The starting design was a nanobody of 119 residues, modelled against a MoaD/ThiS family protein from Ignisphaera. Both chains are numbered sequentially, not by an antibody scheme.

Target sequence: MQLKDMGKSLRININIYMDLAKKLGWKNIELVIDKEKTTFNEILSTVKDLKDAIINQLDDYIILINGLNIKLLKGLETEILGDTTIDIFPPAAGGINKH

Starting nanobody: QVKLEESGGGLVQAGRSLRLSCAASEHLSSLALMGWFRQAPGKERESVAVIAISRDVTSYADSVKGRFTISRDNAKKTLYLQMNSLKPEDTAVYYCAAKGPRSPYFDSWGQGTQVTVSS

In silico complex, binder last:
């Protein structure tokens, strides 16, 4: 952070919904990361309760990065290069309630 | 900011169905997410169903799964909520909401439509 990127950081908003929000006790968190880029995996590692709740069933969750599903990107390795909104929904109805 | 208008609410007996509609003022392709939320008297607003616009990926609250279906019609700029097997606990004001790809939260909301389910 020091000399190389003193004016640059990433503002990351993470929204979670429905029964996931009820389980964790929050609906929104904002992170300010003192880097020009990061990955979704690194962001999750910063929010331990969220990571613990979803990591073992990640493919069952709907995860959007700036509106694009991570399955159309690089999943956990998706690069985050600017201010970003992440939306996370529990598994779709139709049978996946509890994994 | 997209304008949203709900319709289709009303009074219905338990076990019956309703379909809610939400007309949008612009093409849905400019949005990332749309959804239905509800608020019963004395309770906080809760998310009921959402759809990611680009691929029609959907998600539902546990309390409505298997009974409610969210869908859309791009040509009509309309979002739907098909509500089957209604229960008295589904009684609430239902809101349509939307957000763009970079918006940190749902920032476009309809005025709501009342759904009342009698036993």

The nanobody sat across the target's strands and adjoining loops. Leu33 in CDR1 rested on target Leu64, Asp87 and Phe89, while CDR2 laid Val50, Arg55, Val57 and Ser59 along target Met18, Ile62, Leu72 and Phe89. In CDR3, Lys99 formed a salt bridge with target Asp87, and Pro104 and Phe106 reached target Asn13, Asn15 and Tyr17. The framework paired Glu44 and Glu46 with target Lys27 and Lys22.

Every structure and every verdict on binding here is a prediction from a scored model of the interface, not a measurement. All substitutions were made in the nanobody, each time on the running best.

Trial 1, p.Leu33Phe/p.Pro101Ser, was about level with the start by the score. Phe33 covered target Leu64, Asp87 and Phe89 just as leucine had, so the ring found no new partner. Ser101 settled against target Asn66, which proline had only grazed, while binder Arg55 left target Leu72. The start remained the running best.

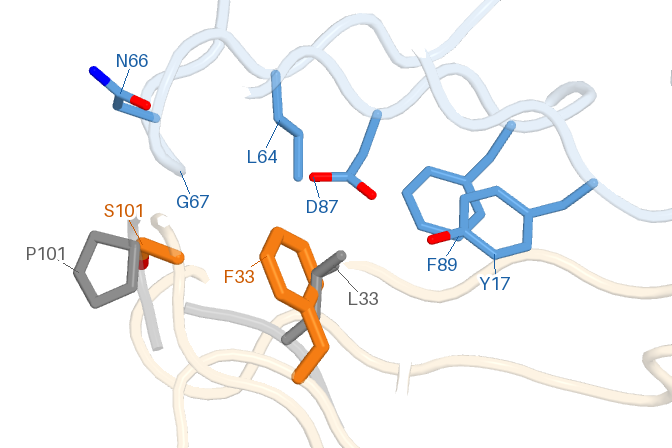
The p.Leu33Phe/p.Pro101Ser site near target Leu64, Asn66, Asp87 and Phe89, with old side chains gray, new ones orange and target residues blue. In every panel, a dashed line is a polar contact in that particular model; the text goes by what most predictions agree on, which may be fewer bonds.

In trial 2, p.Leu33Phe/p.Pro101Gly left predicted binding essentially unchanged. Phe33 again kept leucine's partners, and Gly101 merely brushed target Asn66, Gly67, Thr85 and Asp87. The proline ring seemed dispensable, but the pair offered no gain and was not kept.

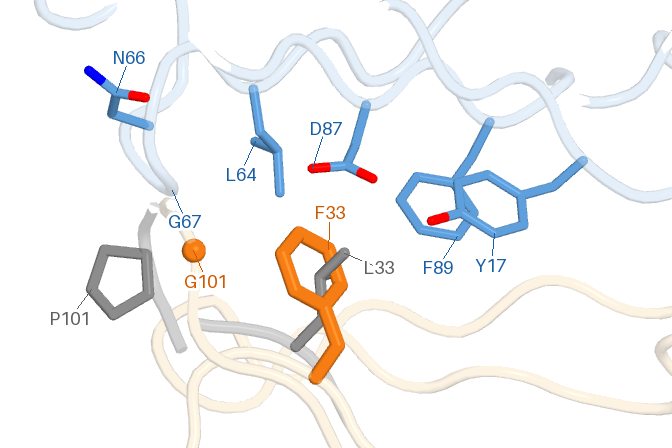
A close-up of p.Leu33Phe/p.Pro101Gly with target Leu64, Asn66, Gly67, Asp87 and Phe89.

Trial 3 introduced p.Leu33Trp/p.Pro101Gln and was predicted to impair binding. Leu33 had lain on the target's strands and Pro101 beside its Asn66 loop, but the variant could not be placed reliably. Both side chains grew, and with no new contacts to inspect, neither could be singled out.

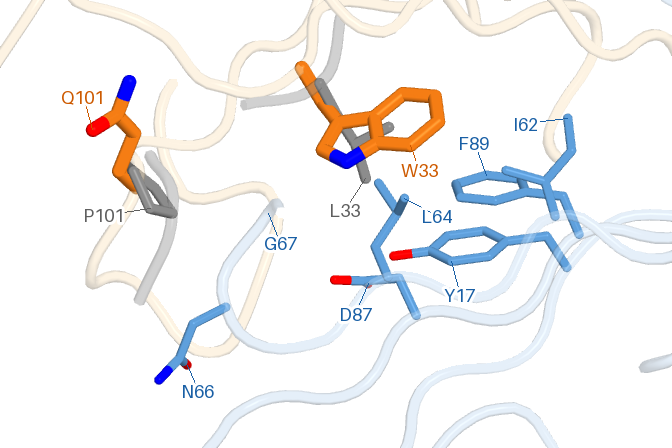
The substitutions p.Leu33Trp/p.Pro101Gln beside target Tyr17, Leu64, Asn66 and Phe89.

The predicted effect of p.Pro101His/p.Phe106Asp, in trial 4, was negative. Pro101 had contributed little contact, whereas Phe106 had leaned on target Tyr17. Trading that aromatic neighbour for a carboxylate may have been costly, though the complex was too uncertain to separate this from the histidine's effect.

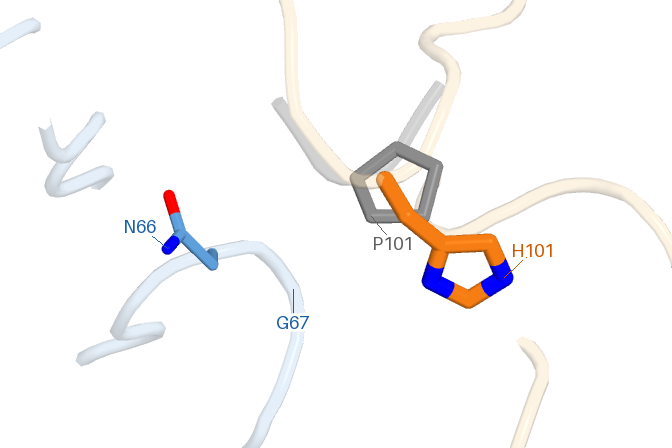
The p.Pro101His substitution next to target Asn66 and Gly67.

With p.Leu33Gln/p.Arg55Phe, trial 5 was inferior to the running best by the score. Glutamine brought a polar amide to where leucine had met target Leu64 and Phe89, and phenylalanine replaced the arginine lying on target Leu72. Burying an amide there was a plausible liability, but no dependable binding mode emerged to show it.

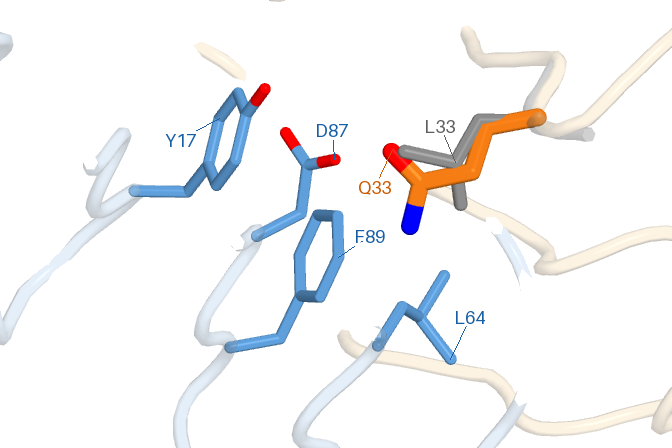
The p.Leu33Gln substitution, laid onto the earlier design's pose, with target Tyr17, Leu64, Asp87 and Phe89.

Trial 6, p.Val50Asp/p.Val57Ile, was expected to reduce affinity. In CDR2, Val50 had sat against target Met18 and Phe89, and Val57 against target Ile62. The variant's placement was uncertain. Isoleucine was a conservative change, so I suspected the aspartate, whose charge would have had to shed water between two nonpolar side chains.

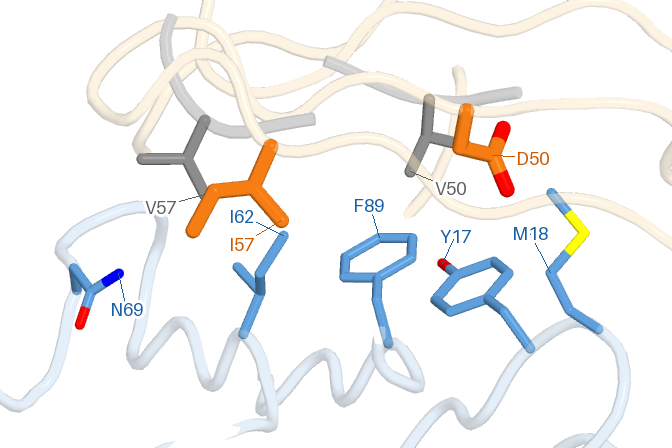
A view of p.Val50Asp/p.Val57Ile with target Met18, Ile62 and Phe89.

In trial 7, p.Lys99Leu/p.Arg102Leu was predicted to impair binding. It removed two positive charges from CDR3 and yielded no convincing complex. Arg102 had only skimmed target Asn66 and Thr85, so the likelier cause was the loss of Lys99's salt bridge to target Asp87, which leucine could not supply.

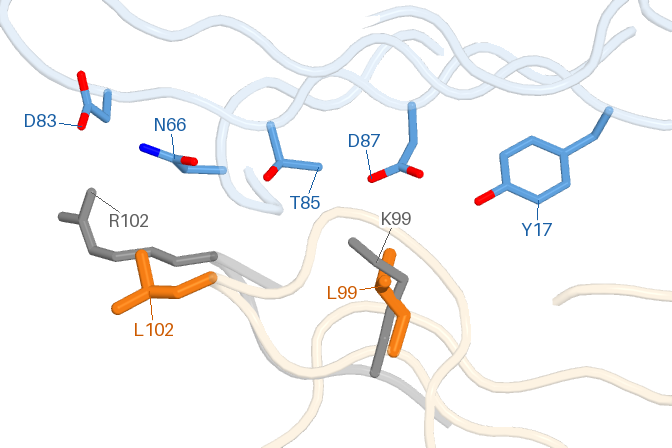
The p.Lys99Leu/p.Arg102Leu pair near target Asn66, Thr85 and Asp87.

Trial 8 combined p.Ser59Tyr/p.Arg102Gln/p.Ser103Leu, with a negative predicted effect. Ser59 had fitted against target Phe89 and hydrogen-bonded to the backbone of target Pro90, while the two CDR3 residues had made only glancing contact. A tyrosine may have been too large for the serine's place, although the model was too unsettled to tell.

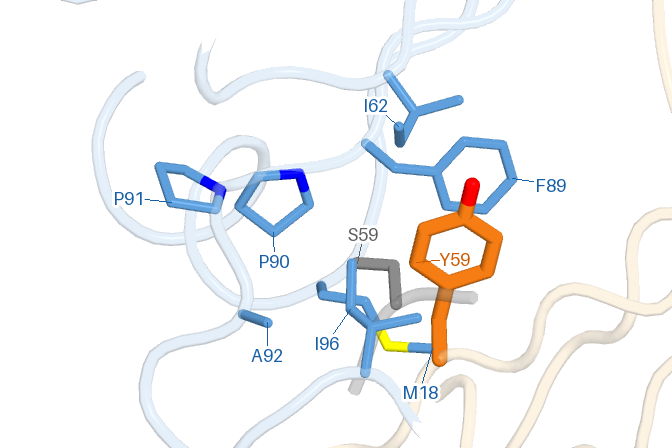
The p.Ser59Tyr substitution among target Met18, Ile62, Phe89 and Pro90.

For p.Lys99Asn/p.Pro101Tyr, trial 9, affinity was expected to fall. Asparagine, shorter than lysine and neutral, could not preserve the salt bridge to target Asp87, and tyrosine added bulk where proline had been close to target Asn66 and Gly67. No reliable arrangement was found. The result echoed trial 7, again implicating the charge at 99 without isolating it.

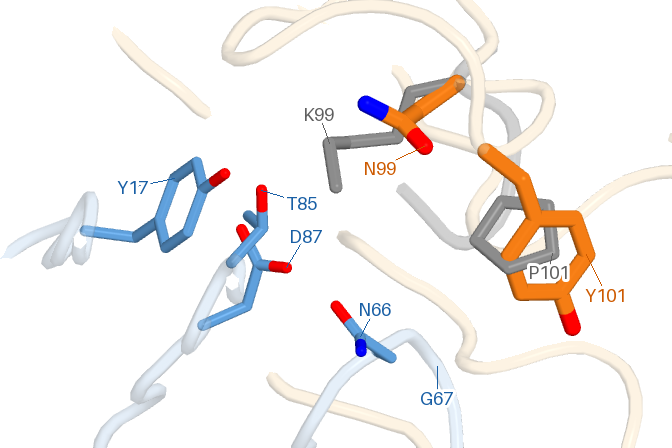
The p.Lys99Asn/p.Pro101Tyr variant, laid onto the earlier design's pose, with target Asn66, Gly67 and Asp87.

Trial 10, p.Leu33Ala/p.Ser54Gly/p.Ser103Ala, had a roughly neutral predicted effect. Ala33 gave up leucine's contacts, Gly54 lost a faint touch on target Gly67, and Ala103 still grazed target Thr85. Binder Lys99 gained packing on target Asp87, while Ser59 slipped off target Phe89. Leu33's packing was apparently not essential. The start was still the running best.

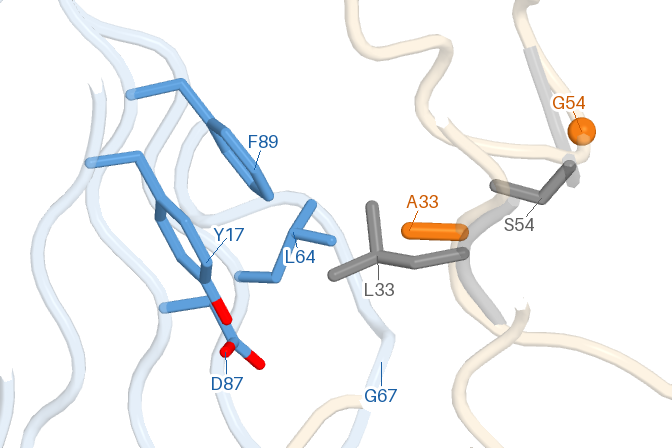
A close-up of p.Leu33Ala/p.Ser54Gly with target Leu64, Gly67, Asp87 and Phe89.

Trial 11 made p.Ala52Met/p.Val57Thr in CDR2 and was predicted to improve binding. Ala52 had scarcely reached target Leu64, whereas the longer, flexible methionine packed against it. Thr57, similar in shape to valine, stayed on target Ile62, and binder Arg55 lost its hold on target Leu72. Filling a nonpolar gap was the likeliest benefit, though the substitutions were not tested apart. Both entered the running best.

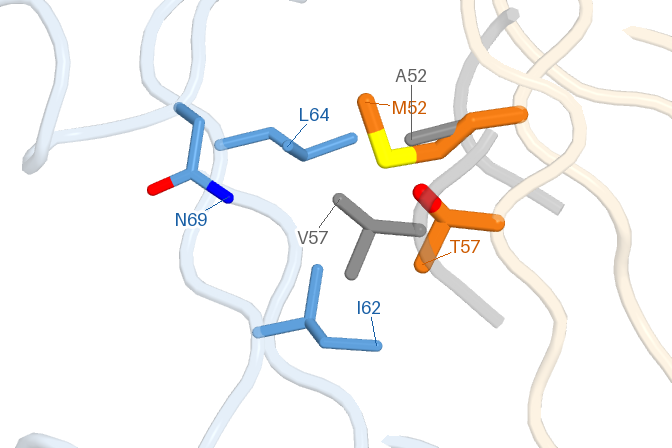
The substitutions p.Ala52Met/p.Val57Thr facing target Ile62, Leu64 and Asn69.

In trial 12, p.Ser59Thr/p.Pro104Arg/p.Tyr105Asp was comparable to the new running best by the score. Thr59 kept serine's contacts with target Phe89 and Pro90 and added Met18 and Ile62. Arg104 retained proline's partners, adding hydrogen bonding to target Asn13 and a salt bridge to target Glu30. Asp105 hydrogen-bonded to target Asn15, which tyrosine had only brushed. The richer contacts did not explain the flat result, and the set was dropped.

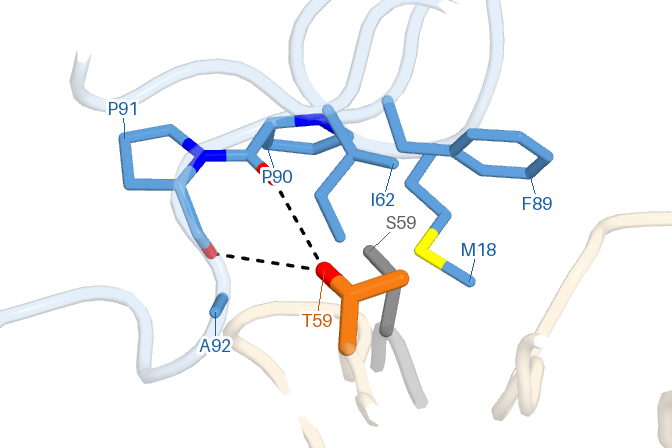
The p.Ser59Thr substitution with target Met18, Ile62, Phe89 and Pro90.

Trial 13, p.Leu33Trp/p.Lys99Arg, was expected to reduce affinity sharply. Leu33 and Lys99 had both contacted target Asp87, and enlarging them together left no trustworthy model of the complex. Since arginine kept the positive charge and tryptophan remained largely nonpolar, the chemistry offered no obvious explanation.

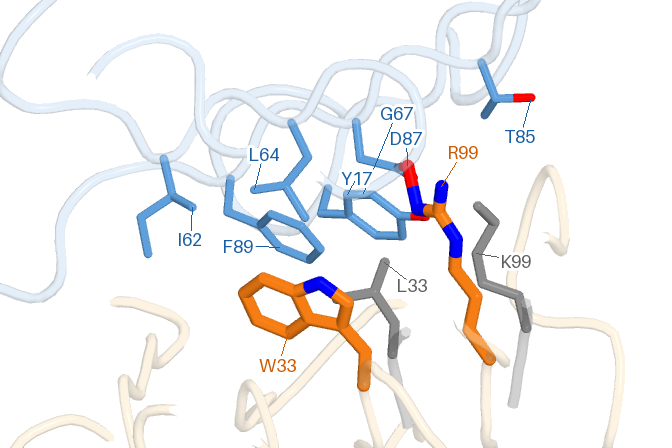
A view of p.Leu33Trp/p.Lys99Arg with target Tyr17, Leu64, Asp87 and Phe89.

The substitutions of trial 14, p.Val50Thr/p.Ser103Thr, had a strongly negative predicted effect. In the running best, Val50 lay on target Met18 and Phe89, and Ser103 made a backbone hydrogen bond to target Thr85. The variant could not be positioned with confidence. As in trial 6, a polar group at 50 may have been unwelcome, though branching at 103 could also have disturbed CDR3.

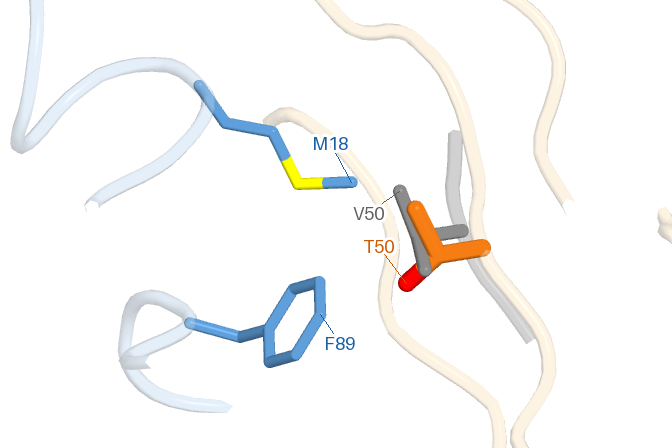
The p.Val50Thr substitution beside target Met18 and Phe89.

Trial 15, p.Ser59Asp/p.Pro104Val, was far inferior by the score, and its binding mode was unresolved. Aspartate put a charge where serine had met target Phe89 and the Pro90 backbone, and valine replaced the proline lying against target Asn13 and Asn15. Since position 104 had accepted arginine in trial 12, the aspartate seemed the more likely problem.

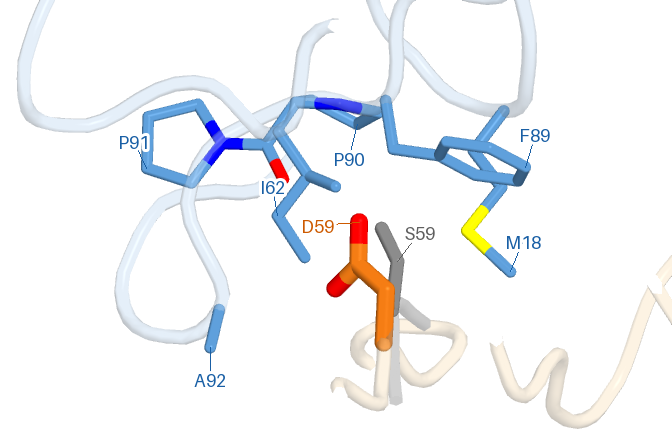
A close-up of p.Ser59Asp with target Met18, Ile62, Phe89 and Pro90.

In trial 16, p.Leu33Trp/p.Arg55Thr was expected to enhance affinity. Where leucine had covered target Leu64, Asp87 and Phe89, the indole lay against target Tyr17 and Phe89. Thr55 made no lasting contact, but arginine had by then only grazed target Leu72. Binder Met52 spread onto target Ile62 and Phe89, while binder Phe106 left Tyr17 and binder Lys65 left target Gly94.

Better packing over the aromatic patch plausibly accounted for the gain. Yet Trp33 had also been present in trials 3 and 13, so its value seemed to depend on the accompanying residues. The pair was carried forward.

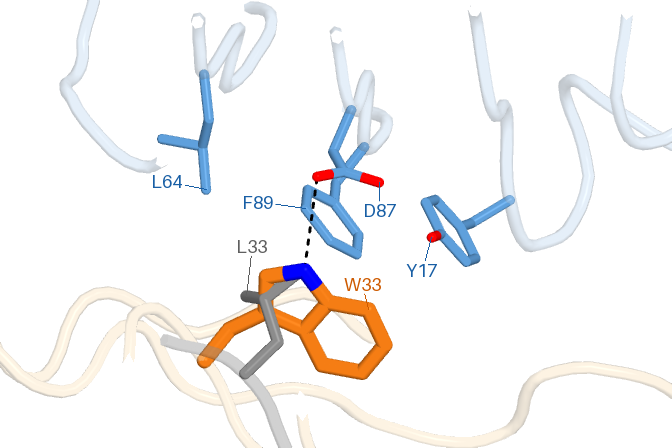
The p.Leu33Trp substitution with target Tyr17, Leu64, Asp87 and Phe89.

Trial 17 added p.Lys99Arg/p.Ser103Asn and was predicted to improve binding greatly. Arg99 packed on target Asp87 and formed the salt bridge, as lysine had, and neither serine nor asparagine at 103 held a steady contact. Elsewhere, binder Trp33 reached target Leu64 and binder Tyr105 hydrogen-bonded to target Asn13.

A guanidinium group suits a carboxylate well, but these modest shifts did not account for so large a gain. The same Trp33 and Arg99 had fared badly in trial 13, without Thr55 and Asn103, so context evidently mattered. This variant became the running best.

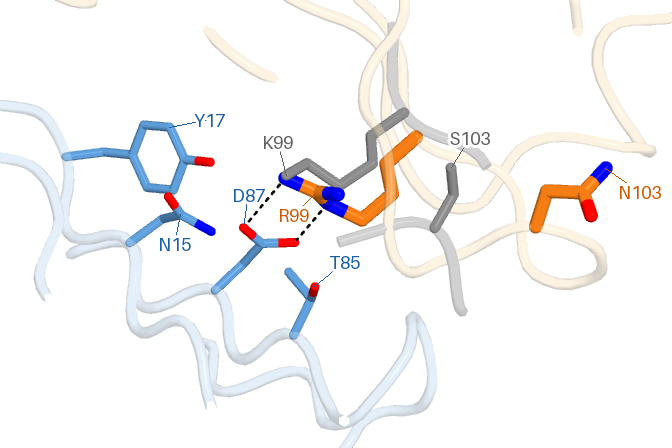
The p.Lys99Arg/p.Ser103Asn pair near target Asn15, Tyr17, Thr85 and Asp87.

With p.Pro101Tyr/p.Arg102Asn/p.Phe106Leu, trial 18 was superior by the score. Proline had only skimmed target Asn66, whereas Tyr101 lay on target Gly67 and Leu68, where glycine's lack of a side chain can let a ring approach closely. Positions 102 and 106 had no steady contact before or after. Binder Trp33 firmed up against target Tyr17 and Asp87, and Tyr105 lost its bond to target Asn13.

The new ring contact was an attractive explanation, though not an isolated one. Unlike in trial 9, Tyr101 here had a positive residue at 99 alongside it. All three substitutions were kept.

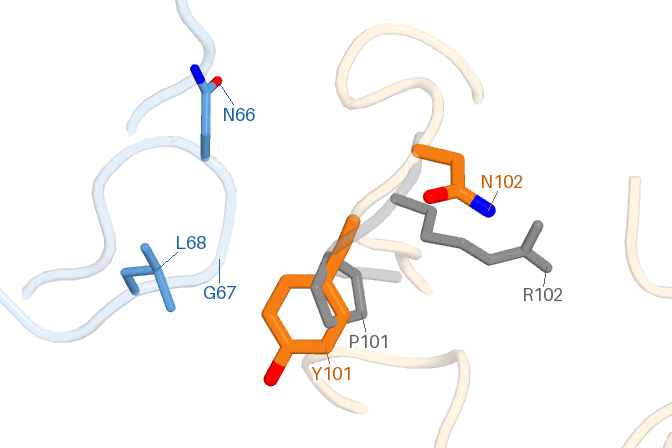
A view of p.Pro101Tyr/p.Arg102Asn with target Asn66, Gly67 and Leu68.

Trial 19, p.Val50Met/p.Ser59Phe, was predicted to impair binding severely. Met50 added target Tyr17 to valine's partners, Met18 and Phe89. Phe59 packed on target Ile62, Phe89 and Pro90 but lacked serine's hydrogen bond to the Pro90 backbone. Binder Trp33 lost target Tyr17 and Asp87, and binder Ala32 lost target Gly67, although Tyr105 gained a bond to the backbone of target Asp83. The extra bulk in CDR2 seemed to unseat CDR1, and the running best stood.

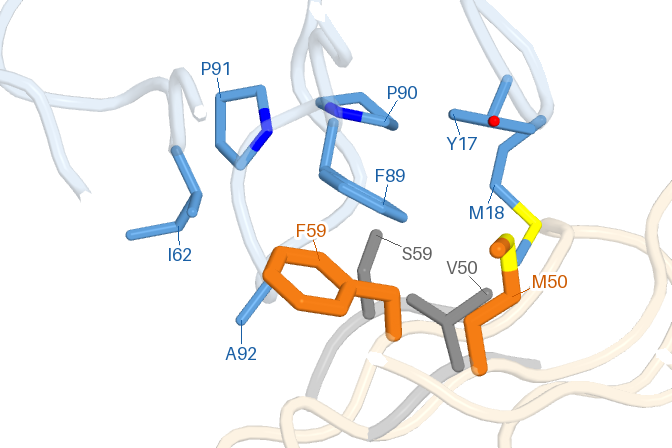
The substitutions p.Val50Met/p.Ser59Phe among target Tyr17, Met18, Ile62, Phe89 and Pro90.

The best design overall was that of trial 18, far superior to the start by the score and with a confidently modelled interface. It carried p.Leu33Trp/p.Ala52Met/p.Arg55Thr/p.Val57Thr/p.Lys99Arg/p.Pro101Tyr/p.Arg102Asn/p.Ser103Asn/p.Phe106Leu.

Final nanobody: QVKLEESGGGLVQAGRSLRLSCAASEHLSSLAWMGWFRQAPGKERESVAVIMISTDTTSYADSVKGRFTISRDNAKKTLYLQMNSLKPEDTAVYYCAARGYNNPYLDSWGQGTQVTVSS

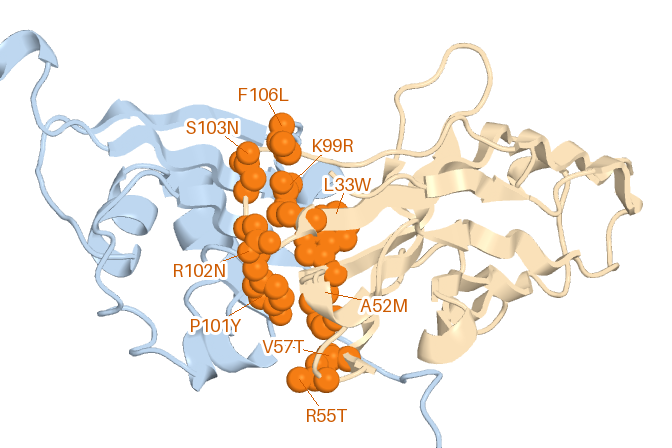
The whole final complex, with the target pale blue, the binder pale orange and the side chains that differ from the start as orange spheres.

The predictions favored a binder that covered the target's nonpolar patch of Tyr17, Met18, Ile62, Leu64 and Phe89 with side chains matched to the available room. That meant tryptophan at 33, which in the final model also hydrogen-bonded to target Asp87, methionine at 52, a small nonpolar valine at 50, and threonine or valine at 57. Position 59 suited a small hydroxyl residue able to bond to the target's Pro90 backbone.

At the edge of the patch, they favored a positive residue at 99 facing target Asp87, arginine in the best design, and tyrosine at 101 over target Gly67 and Leu68. The framework's salt bridges to target Lys22 and Lys27 persisted but were never varied.

The changes to avoid, on these predictions, were a neutral residue at 99, polar groups at 50, a charge or ring at 59, and enlarging 50 and 59 together. Each came with other substitutions, so these remained inferences. Additional contacts alone did not ensure a predicted gain, and Trp33, Arg99 and Tyr101 were favored only in the right company, each having first appeared in a variant that fared worse.